# Fitting an antibody to an acidic, aromatic patch on a YbjN domain

This site asks a binder to handle two kinds of chemistry at once. Its loops are rich in carboxylates, which need water or polar partners, while neighbouring aromatic rings invite burial. The target is a YbjN domain-containing protein from Oxalobacteraceae, and the binder is an antibody Fv.

Target sequence: MDANLFTQSETNGLQMRDVSLFDDGSGGSCTLHVQTSPFQAQVVFFFDDPSLSAFVEQLKGLENTLEGQARLGNTYEDPYIRFVGNGMGHVIVDGVLQVSGDHMQRLEFEFRTDQTALGPFIQGLLEVAESNKL

Starting Fv: VH: QVQLQQSGPELVRPGASVKMSCKASGYTITKSKMHWVKQRPGQALEWIGMIIPRDGYITLNQKFRGKATLNVDKSSNTAYMQLSSLTSEDSAVYYCARLGSYSAYWGQGTTLTVSS VL: DIQMTQSPASLSASVGETVTITCRASENLKKGVTWYQQKQGKSPQLLVYNSDNLAEGVPSRFSGSGSGTQFSLKINSLQPEDFGGYFCQHEYRNSVTFGGGTKLEVK

Predicted starting complex, target first:
Amino acid sequence: MDANLFTQSETNGLQMRDVSLFDDGSGGSCTLHVQTSPFQAQVVFFFDDPSLSAFVEQLKGLENTLEGQARLGNTYEDPYIRFVGNGMGHVIVDGVLQVSGDHMQRLEFEFRTDQTALGPFIQGLLEVAESNKL
Amino acid sequence: QVQLQQSGPELVRPGASVKMSCKASGYTITKSKMHWVKQRPGQALEWIGMIIPRDGYITLNQKFRGKATLNVDKSSNTAYMQLSSLTSEDSAVYYCARLGSYSAYWGQGTTLTVSS
Amino acid sequence: DIQMTQSPASLSASVGETVTITCRASENLKKGVTWYQQKQGKSPQLLVYNSDNLAEGVPSRFSGSGSGTQFSLKINSLQPEDFGGYFCQHEYRNSVTFGGGTKLEVK
């Protein structure tokens, strides 16, 4: 079950695919796809801060007030995805993707969208949470 | 009831490899992370690494890169750790553990003795 | 990496006494600390999670506290079954660090 952030720019977007929450409260994982022209990336994304439900509440607040932020990632800031409102309807989406192994790969990204992209993304996250039988 | 059942004691020669198992019951192994921990006699716990069984993602303590290999078999609900190029420094009890936000389950430990 | 320094390494006390075991982190933690009891020859058992929450079935004489770099496990009115080993733990992303341990012995 997936959550998709499609922007008006078709060349920028973010998808959380195959989202799964661990049954012991230690977080979750997904396959994260980011398109930010000219780059795109696909990585396994582990997240444990905040809870997925708290992240959704932050997104709802941002959608409602056009201010504030919502962040999902690791407690110590890398990797993460973040949504920041400017109070006027623009939303900056940024984050850090990271893969460790023999060689580390790291992508810092940023693109702009607006609050109208948030509703479908939020709905996707709610549906994912229900299908994982939280 | 969550339980982690580890394989029995091992006595091996220096330079050999050993593979030990950790069978989970009371939950599906793909629904959590699995950690491995070393404890030499009278010493502190030392974290070896972690595997996320659902997608095979592994994080190792740098000290154990090249020494430890982590795997899972989803169909048997079992995690595995292989230790290679054994020396006397590898003689220890090895635990598997499921470490959650509000719970922790540890296997009973596998004793490894490396002796010439 | 974050280092966890646990003190004291060894502690002698009598039944009925109150003891405190401390873990200090090398930098401010953004997550809580976990405390375990480990009897000789046995695997660790969970006592406290997220610094100050008692695990299911743990007697109320145990309590945890702390934030930032300083964390404590307190045992009020020691019982004979409380003697043994104690460890703190912290998780950073998917890595785990343990304190050096405290051996609590009967005086």

All structures and effects on binding described here are computed, and none is measured in a laboratory. Numbering is sequential along each chain. Binder residues carry VH or VL, and unprefixed residues belong to the target.

At the start, VH CDR-H2 lies across S29, V44 and F46, CDR-H1 and CDR-H3 meet the loop around D23 and D24, and VL gathers around Y76. Each candidate is made from, and compared with, the best design so far, called the parent.

## 1. VH R98N/VL L29R

VH R98N/VL L29R is predicted to reduce affinity. In the parent, VH R98 of CDR-H3 forms a salt bridge with D24, while VL L29 of CDR-L1 only grazes Y76. The candidate has no reliable pose. Losing a positive charge beside an aspartate is a plausible cost, but either mutation could be responsible. The parent stays.

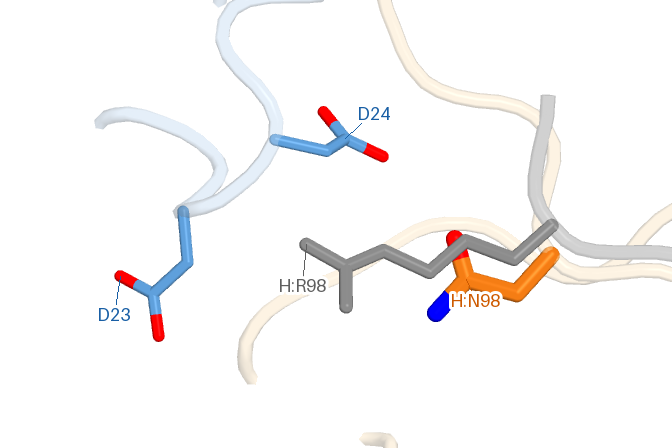
VH R98N near D23 and D24, with the old side chain gray, the new one orange and target residues blue, as in all close-ups. Here and below, any dashes link polar atoms that lie close in one sampled model; a bond that most other predictions lack is treated as absent in the text.

## 2. VL S51T/N94F/V96L

The binder bearing VL S51T/N94F/V96L is expected to stick better, and it becomes the parent. VL 94 in CDR-L3 packs against F46 before and after, and a phenyl ring may suit that aromatic partner better than an amide. VL 51 and VL 96 make no steady contact in either form. Elsewhere, VH K33 gains a hydrogen bond to S26. No single mutation can be credited.

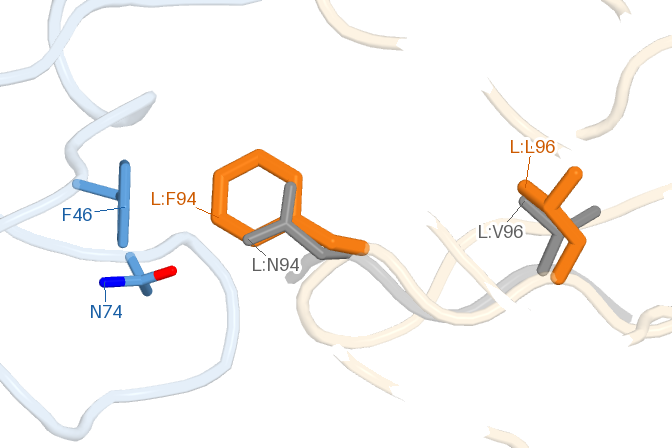
VL N94F and VL V96L with target F46 and N74.

## 3. VL L29I

The VL L29I variant is predicted to bind about equally, so the parent is kept. Both isomers merely brush Y76, and moving a methyl branch at the rim of the interface apparently matters little.

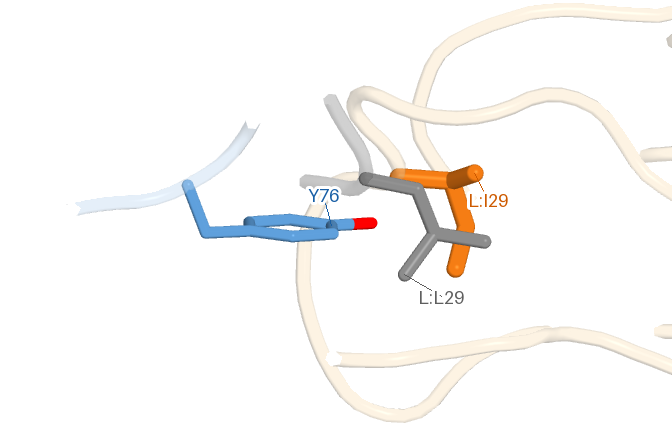
VL L29I beside target Y76.

## 4. VH R98H/G100S/S101Y

VH R98H/G100S/S101Y, within CDR-H3, strongly disfavors modelled binding and is dropped. The parent's VH S101 hydrogen-bonds to the backbone of D24 and G25, while VH R98 and VH G100 lie at the margin of that loop. The candidate finds no dependable pose. Added bulk and lost charge are both suspects, and they cannot be separated here.

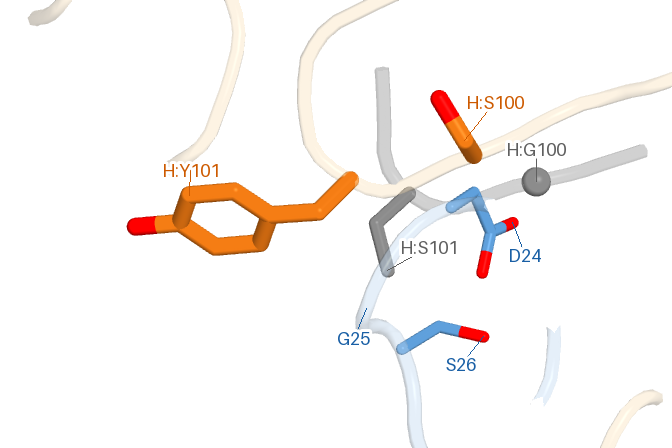
VH S101Y and VH G100S with target D24, G25 and S26.

## 5. VH R54L/VL R93V

Against the parent, VH R54L/VL R93V is computed to be worse and is set aside. VH R54 in CDR-H2 hydrogen-bonds to S29 and the D18 backbone, whereas leucine only skims S20. Its neighbour VH D55 also lets go of S29 and V44. In CDR-L3, VL 93 trades a hydrogen bond to the Y76 backbone for packing on E77. Removing both arginines from an acidic interface may cost more than the new contacts return.

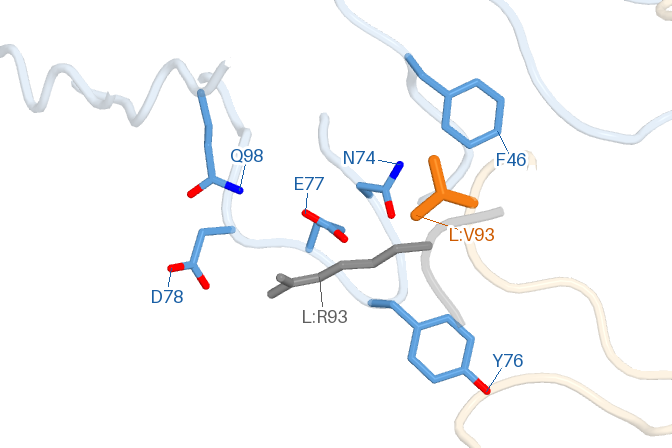
VL R93V among target F46, N74, Y76, E77, D78 and Q98.

## 6. VH I52F/S101Q/VL K30M

With VH I52F/S101Q/VL K30M, the predicted hold is weaker, and the parent stands. VH 52 in CDR-H2 still packs on F22 and F46, but nearby hydrogen bonds to S29 disappear, perhaps displaced by the larger ring. VH Q101 keeps the backbone bond to D24 and loses the one to G25. In CDR-L1, VL M30 keeps its Y76 contacts but cannot replace the lysine's salt bridge with E77. Any of these losses could contribute.

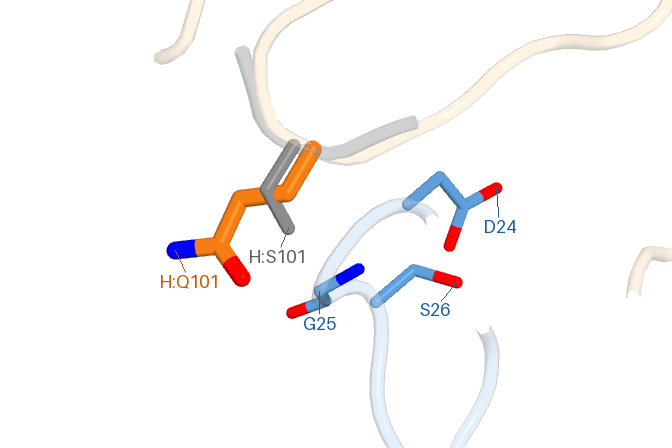
VH S101Q with target D24, G25 and S26.

## 7. VH K33R/R54P/D55I

VH K33R/R54P/D55I is affinity-neutral in the prediction and is not carried forward. VH R33 in CDR-H1 reproduces the lysine's contacts with F22 and S26. VH P54 gives up the arginine's hydrogen bonds, and VH I55 leaves S29 and V44 to pack on F46. That packing, along with a new salt bridge from VL R93 to E77, may offset the losses. VH R54 is evidently replaceable in this context.

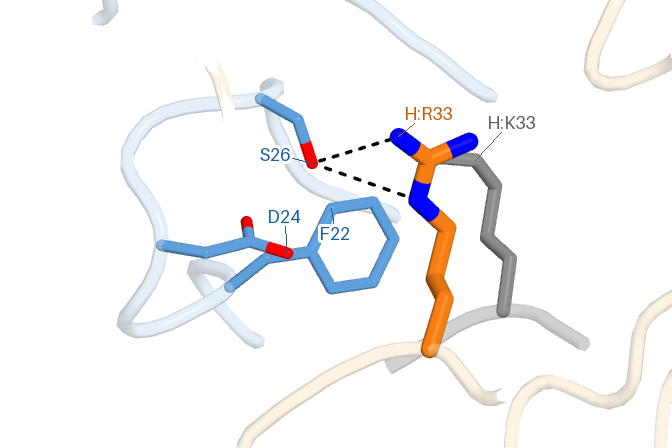
VH K33R with target F22, D24 and S26.

## 8. VH D55H

The binder bearing VH D55H is predicted to stick far better and takes over as parent. The aspartate hydrogen-bonds to S29 and packs on V44. Histidine keeps both contacts, adds hydrogen bonds to the side chain and backbone of D18, and packs on S29 and C30. VH R54 exchanges its hydrogen bonds for a salt bridge with D18.

This mutation comes alone, so the credit belongs to it. The likely reason is that it removes a negative charge near D18 and supplies a ring that can both donate hydrogen bonds and lie against the strands.

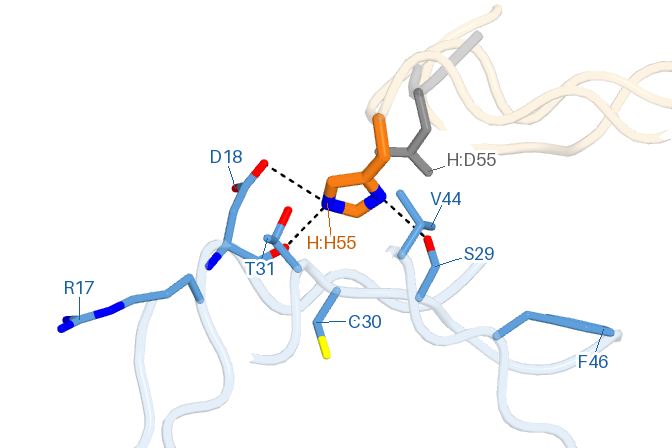
VH D55H among target R17, D18, S29, C30, T31, V44 and F46.

## 9. VH G100S

The VH G100S variant probably binds worse, by the prediction, and is not kept. Serine packs on D24, which glycine scarcely reaches, but VH S101 loses its backbone bonds to D24 and G25 and its packing on G25. Glycine may permit the turn that makes those contacts, and in this pose little seems to compensate for them.

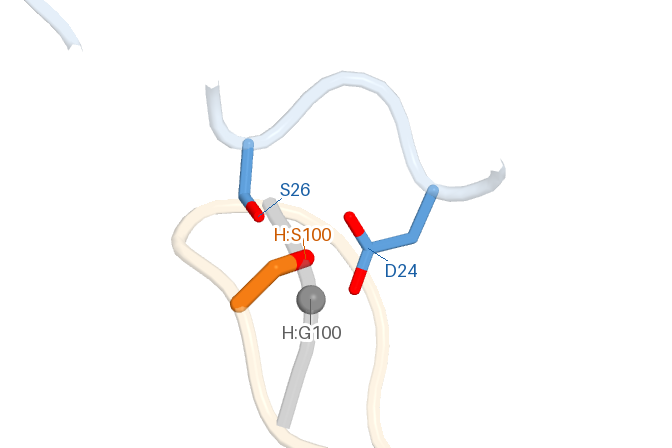
VH G100S with target D24 and S26.

## 10. VH L99Y/Y102P

VH L99Y/Y102P in CDR-H3 is computed to disfavor binding, leaving the parent in place. Both original side chains are only lightly engaged. The new tyrosine hardly reaches D24, and the proline has no steady contact. VH S101, between them, again loses its hydrogen bonds to D24 and G25, which suggests an effect on loop shape.

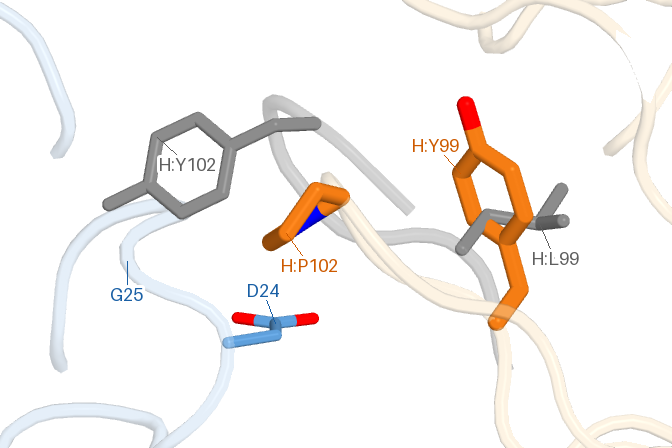
VH Y102P and VH L99Y with target D24 and G25.

## 11. VH S32R

Relative to the parent, VH S32R is predicted to be far worse and is discarded. The CDR-H1 serine hydrogen-bonds to D24, and with arginine no convincing pose emerges. A positive charge looks attractive beside two aspartates, but there is probably room here only for a short side chain.

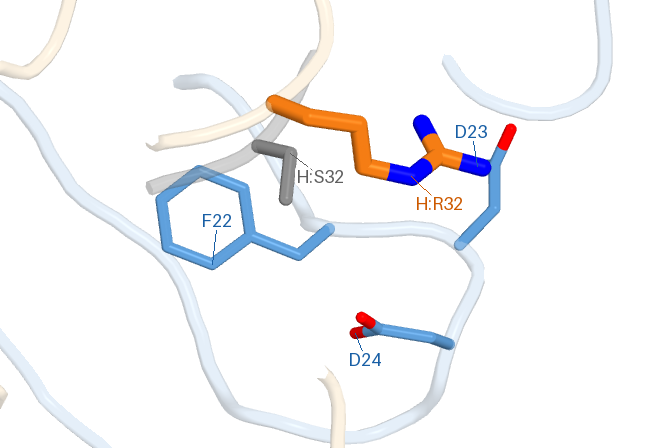
VH S32R with target F22, D23 and D24.

## 12. VH R98Y

In the VH R98Y variant, the modelled hold is weaker, so the parent remains. Tyrosine packs on D24, where arginine only hovers near D23 and D24. Further away, VH H55 loses its bond to the D18 backbone and VH I52 leaves S29. As with asparagine and histidine at this position, the missing charge may matter, even when the parent shows no steady salt bridge.

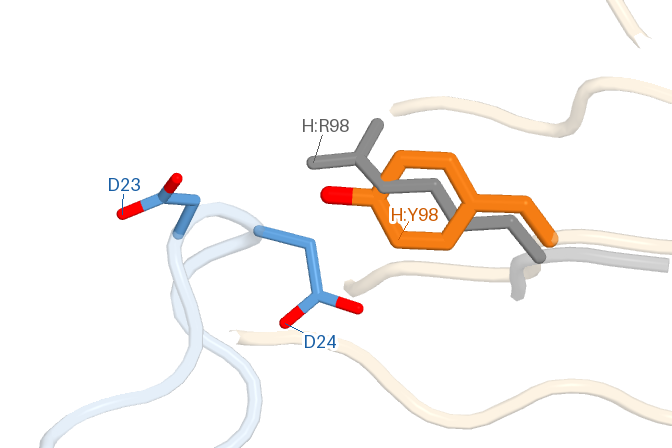
VH R98Y with target D23 and D24.

## 13. VH G100S/VL D52N

VH G100S/VL D52N is predicted to lower affinity and is passed over. VH S100 makes only glancing contact with D24, and VH S101 loses its hydrogen bonds as in candidate 9. VL 52, in CDR-L2, has no steady contact as either acid or amide, and neutralizing it brings no rescue.

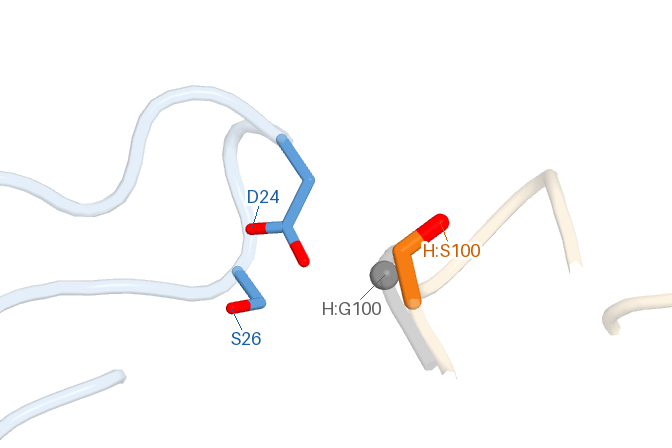
VH G100S beside target D24 and S26.

## 14. VL D52N/S95P

The binder bearing VL D52N/S95P is expected to stick about as well as the parent, which is retained. Neither position steadily touches the target, before or after. Several VL contacts with Y76 go, while VH Y57 gains packing on F46 and VH R98 a salt bridge with D24. These indirect changes appear to cancel.

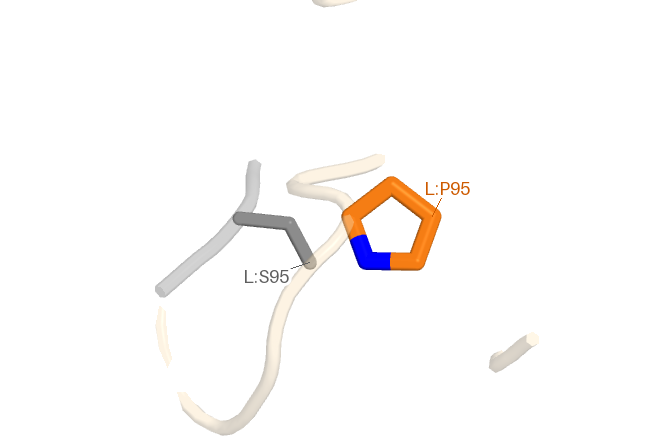
VL S95P, with the old binder laid onto the new pose and no target residue close enough to draw.

## 15. VH G100S/VL S95P

The VH G100S/VL S95P variant is predicted to bind better and becomes the parent. VH S100 packs on D24 and VH S101 loses its hydrogen bonds, just as in candidate 9. This time, though, the pose shifts. In CDR-H2, VH M50 and VH Y57 gain packing on F46, and VH Y57 hydrogen-bonds to E77.

VL P95 makes no steady contact, but it may stiffen CDR-L3 in a way that suits the new pose. Since the serine is unfavorable alone and the proline is neutral alongside VL D52N, the gain seems to depend on the pairing.

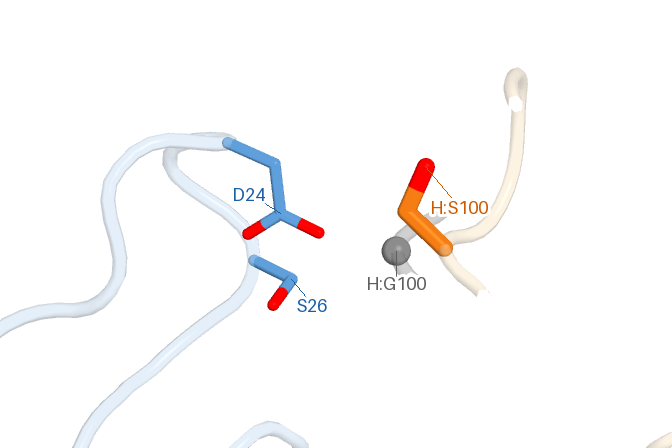
VH G100S next to target D24 and S26.

## 16. VH H55I/Y57D

VH H55I/Y57D in CDR-H2 heavily disfavors predicted binding and is not adopted. The parent's VH H55 engages D18, S29, C30 and V44, while VH Y57 covers V44 and F46 and bonds to E77. The candidate has no trustworthy pose. Isoleucine cannot make the histidine's side-chain hydrogen bonds, and aspartate would bring negative charge toward E77. Isoleucine is tolerated in candidate 7, but on a different parent, so the blame cannot be apportioned.

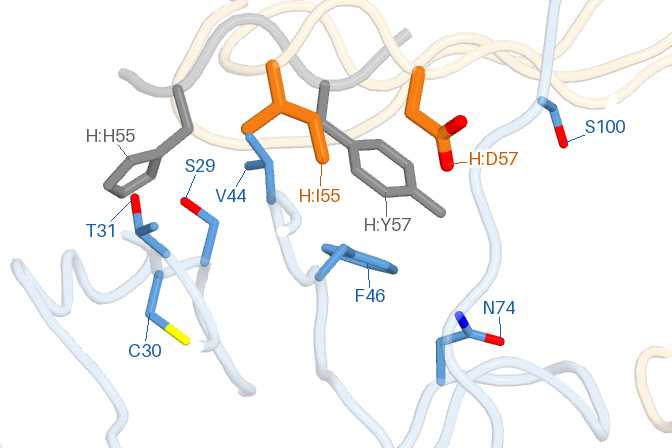
VH H55I and VH Y57D among target S29, C30, T31, V44, F46, N74 and S100.

## 17. VH K31M/R98K

Against the parent, VH K31M/R98K is computed to be equivalent, and the parent is kept. VH M31 in CDR-H1 preserves the backbone bond and packing with D23, neither of which needs a charge. VH K98 preserves the salt bridge that arginine now makes with D23, consistent with positive charge being what counts there.

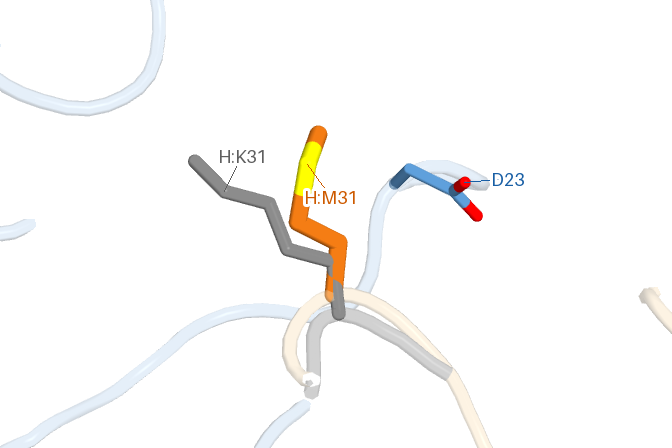
VH K31M beside target D23.

## What this target wants

The best design is candidate 15, which carries VH D55H/G100S and VL S51T/N94F/S95P/V96L. Its modelled interface is confident, and it is predicted to bind far better than the start.

Final Fv: VH: QVQLQQSGPELVRPGASVKMSCKASGYTITKSKMHWVKQRPGQALEWIGMIIPRHGYITLNQKFRGKATLNVDKSSNTAYMQLSSLTSEDSAVYYCARLSSYSAYWGQGTTLTVSS VL: DIQMTQSPASLSASVGETVTITCRASENLKKGVTWYQQKQGKSPQLLVYNTDNLAEGVPSRFSGSGSGTQFSLKINSLQPEDFGGYFCQHEYRFPLTFGGGTKLEVK

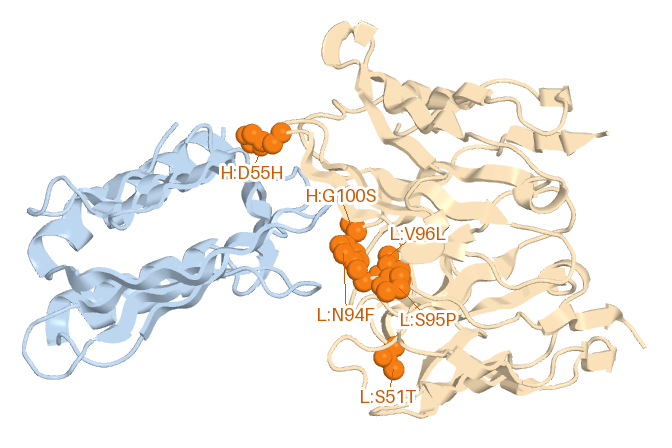
The final complex, with the target pale blue, the binder pale orange and side chains that differ from the start as orange spheres.

The predictions favor an interface centred on CDR-H2. The clearest preference is for histidine over aspartate at VH 55, hydrogen-bonding to D18 and S29, with VH R54 pairing with D18 alongside. F46 is covered by the nonpolar surfaces of VH M50, VH I52 and VH Y57, the last also bonding to E77. In the final pose, VL F94 and VL L96 pack on Y76, although their individual contributions are untested.

At the D23 and D24 loop, the predictions favor arginine or lysine at VH 98 and a small hydrogen-bonding residue at VH 32, while VH 31 tolerates losing its charge. Serine at VH 100 is favored only together with VL P95.

The changes to avoid are a long side chain at VH 32, loss of the charge at VH 98, giving up both rings at VH 55 and VH 57, and reshaping CDR-H3 without compensating contacts elsewhere.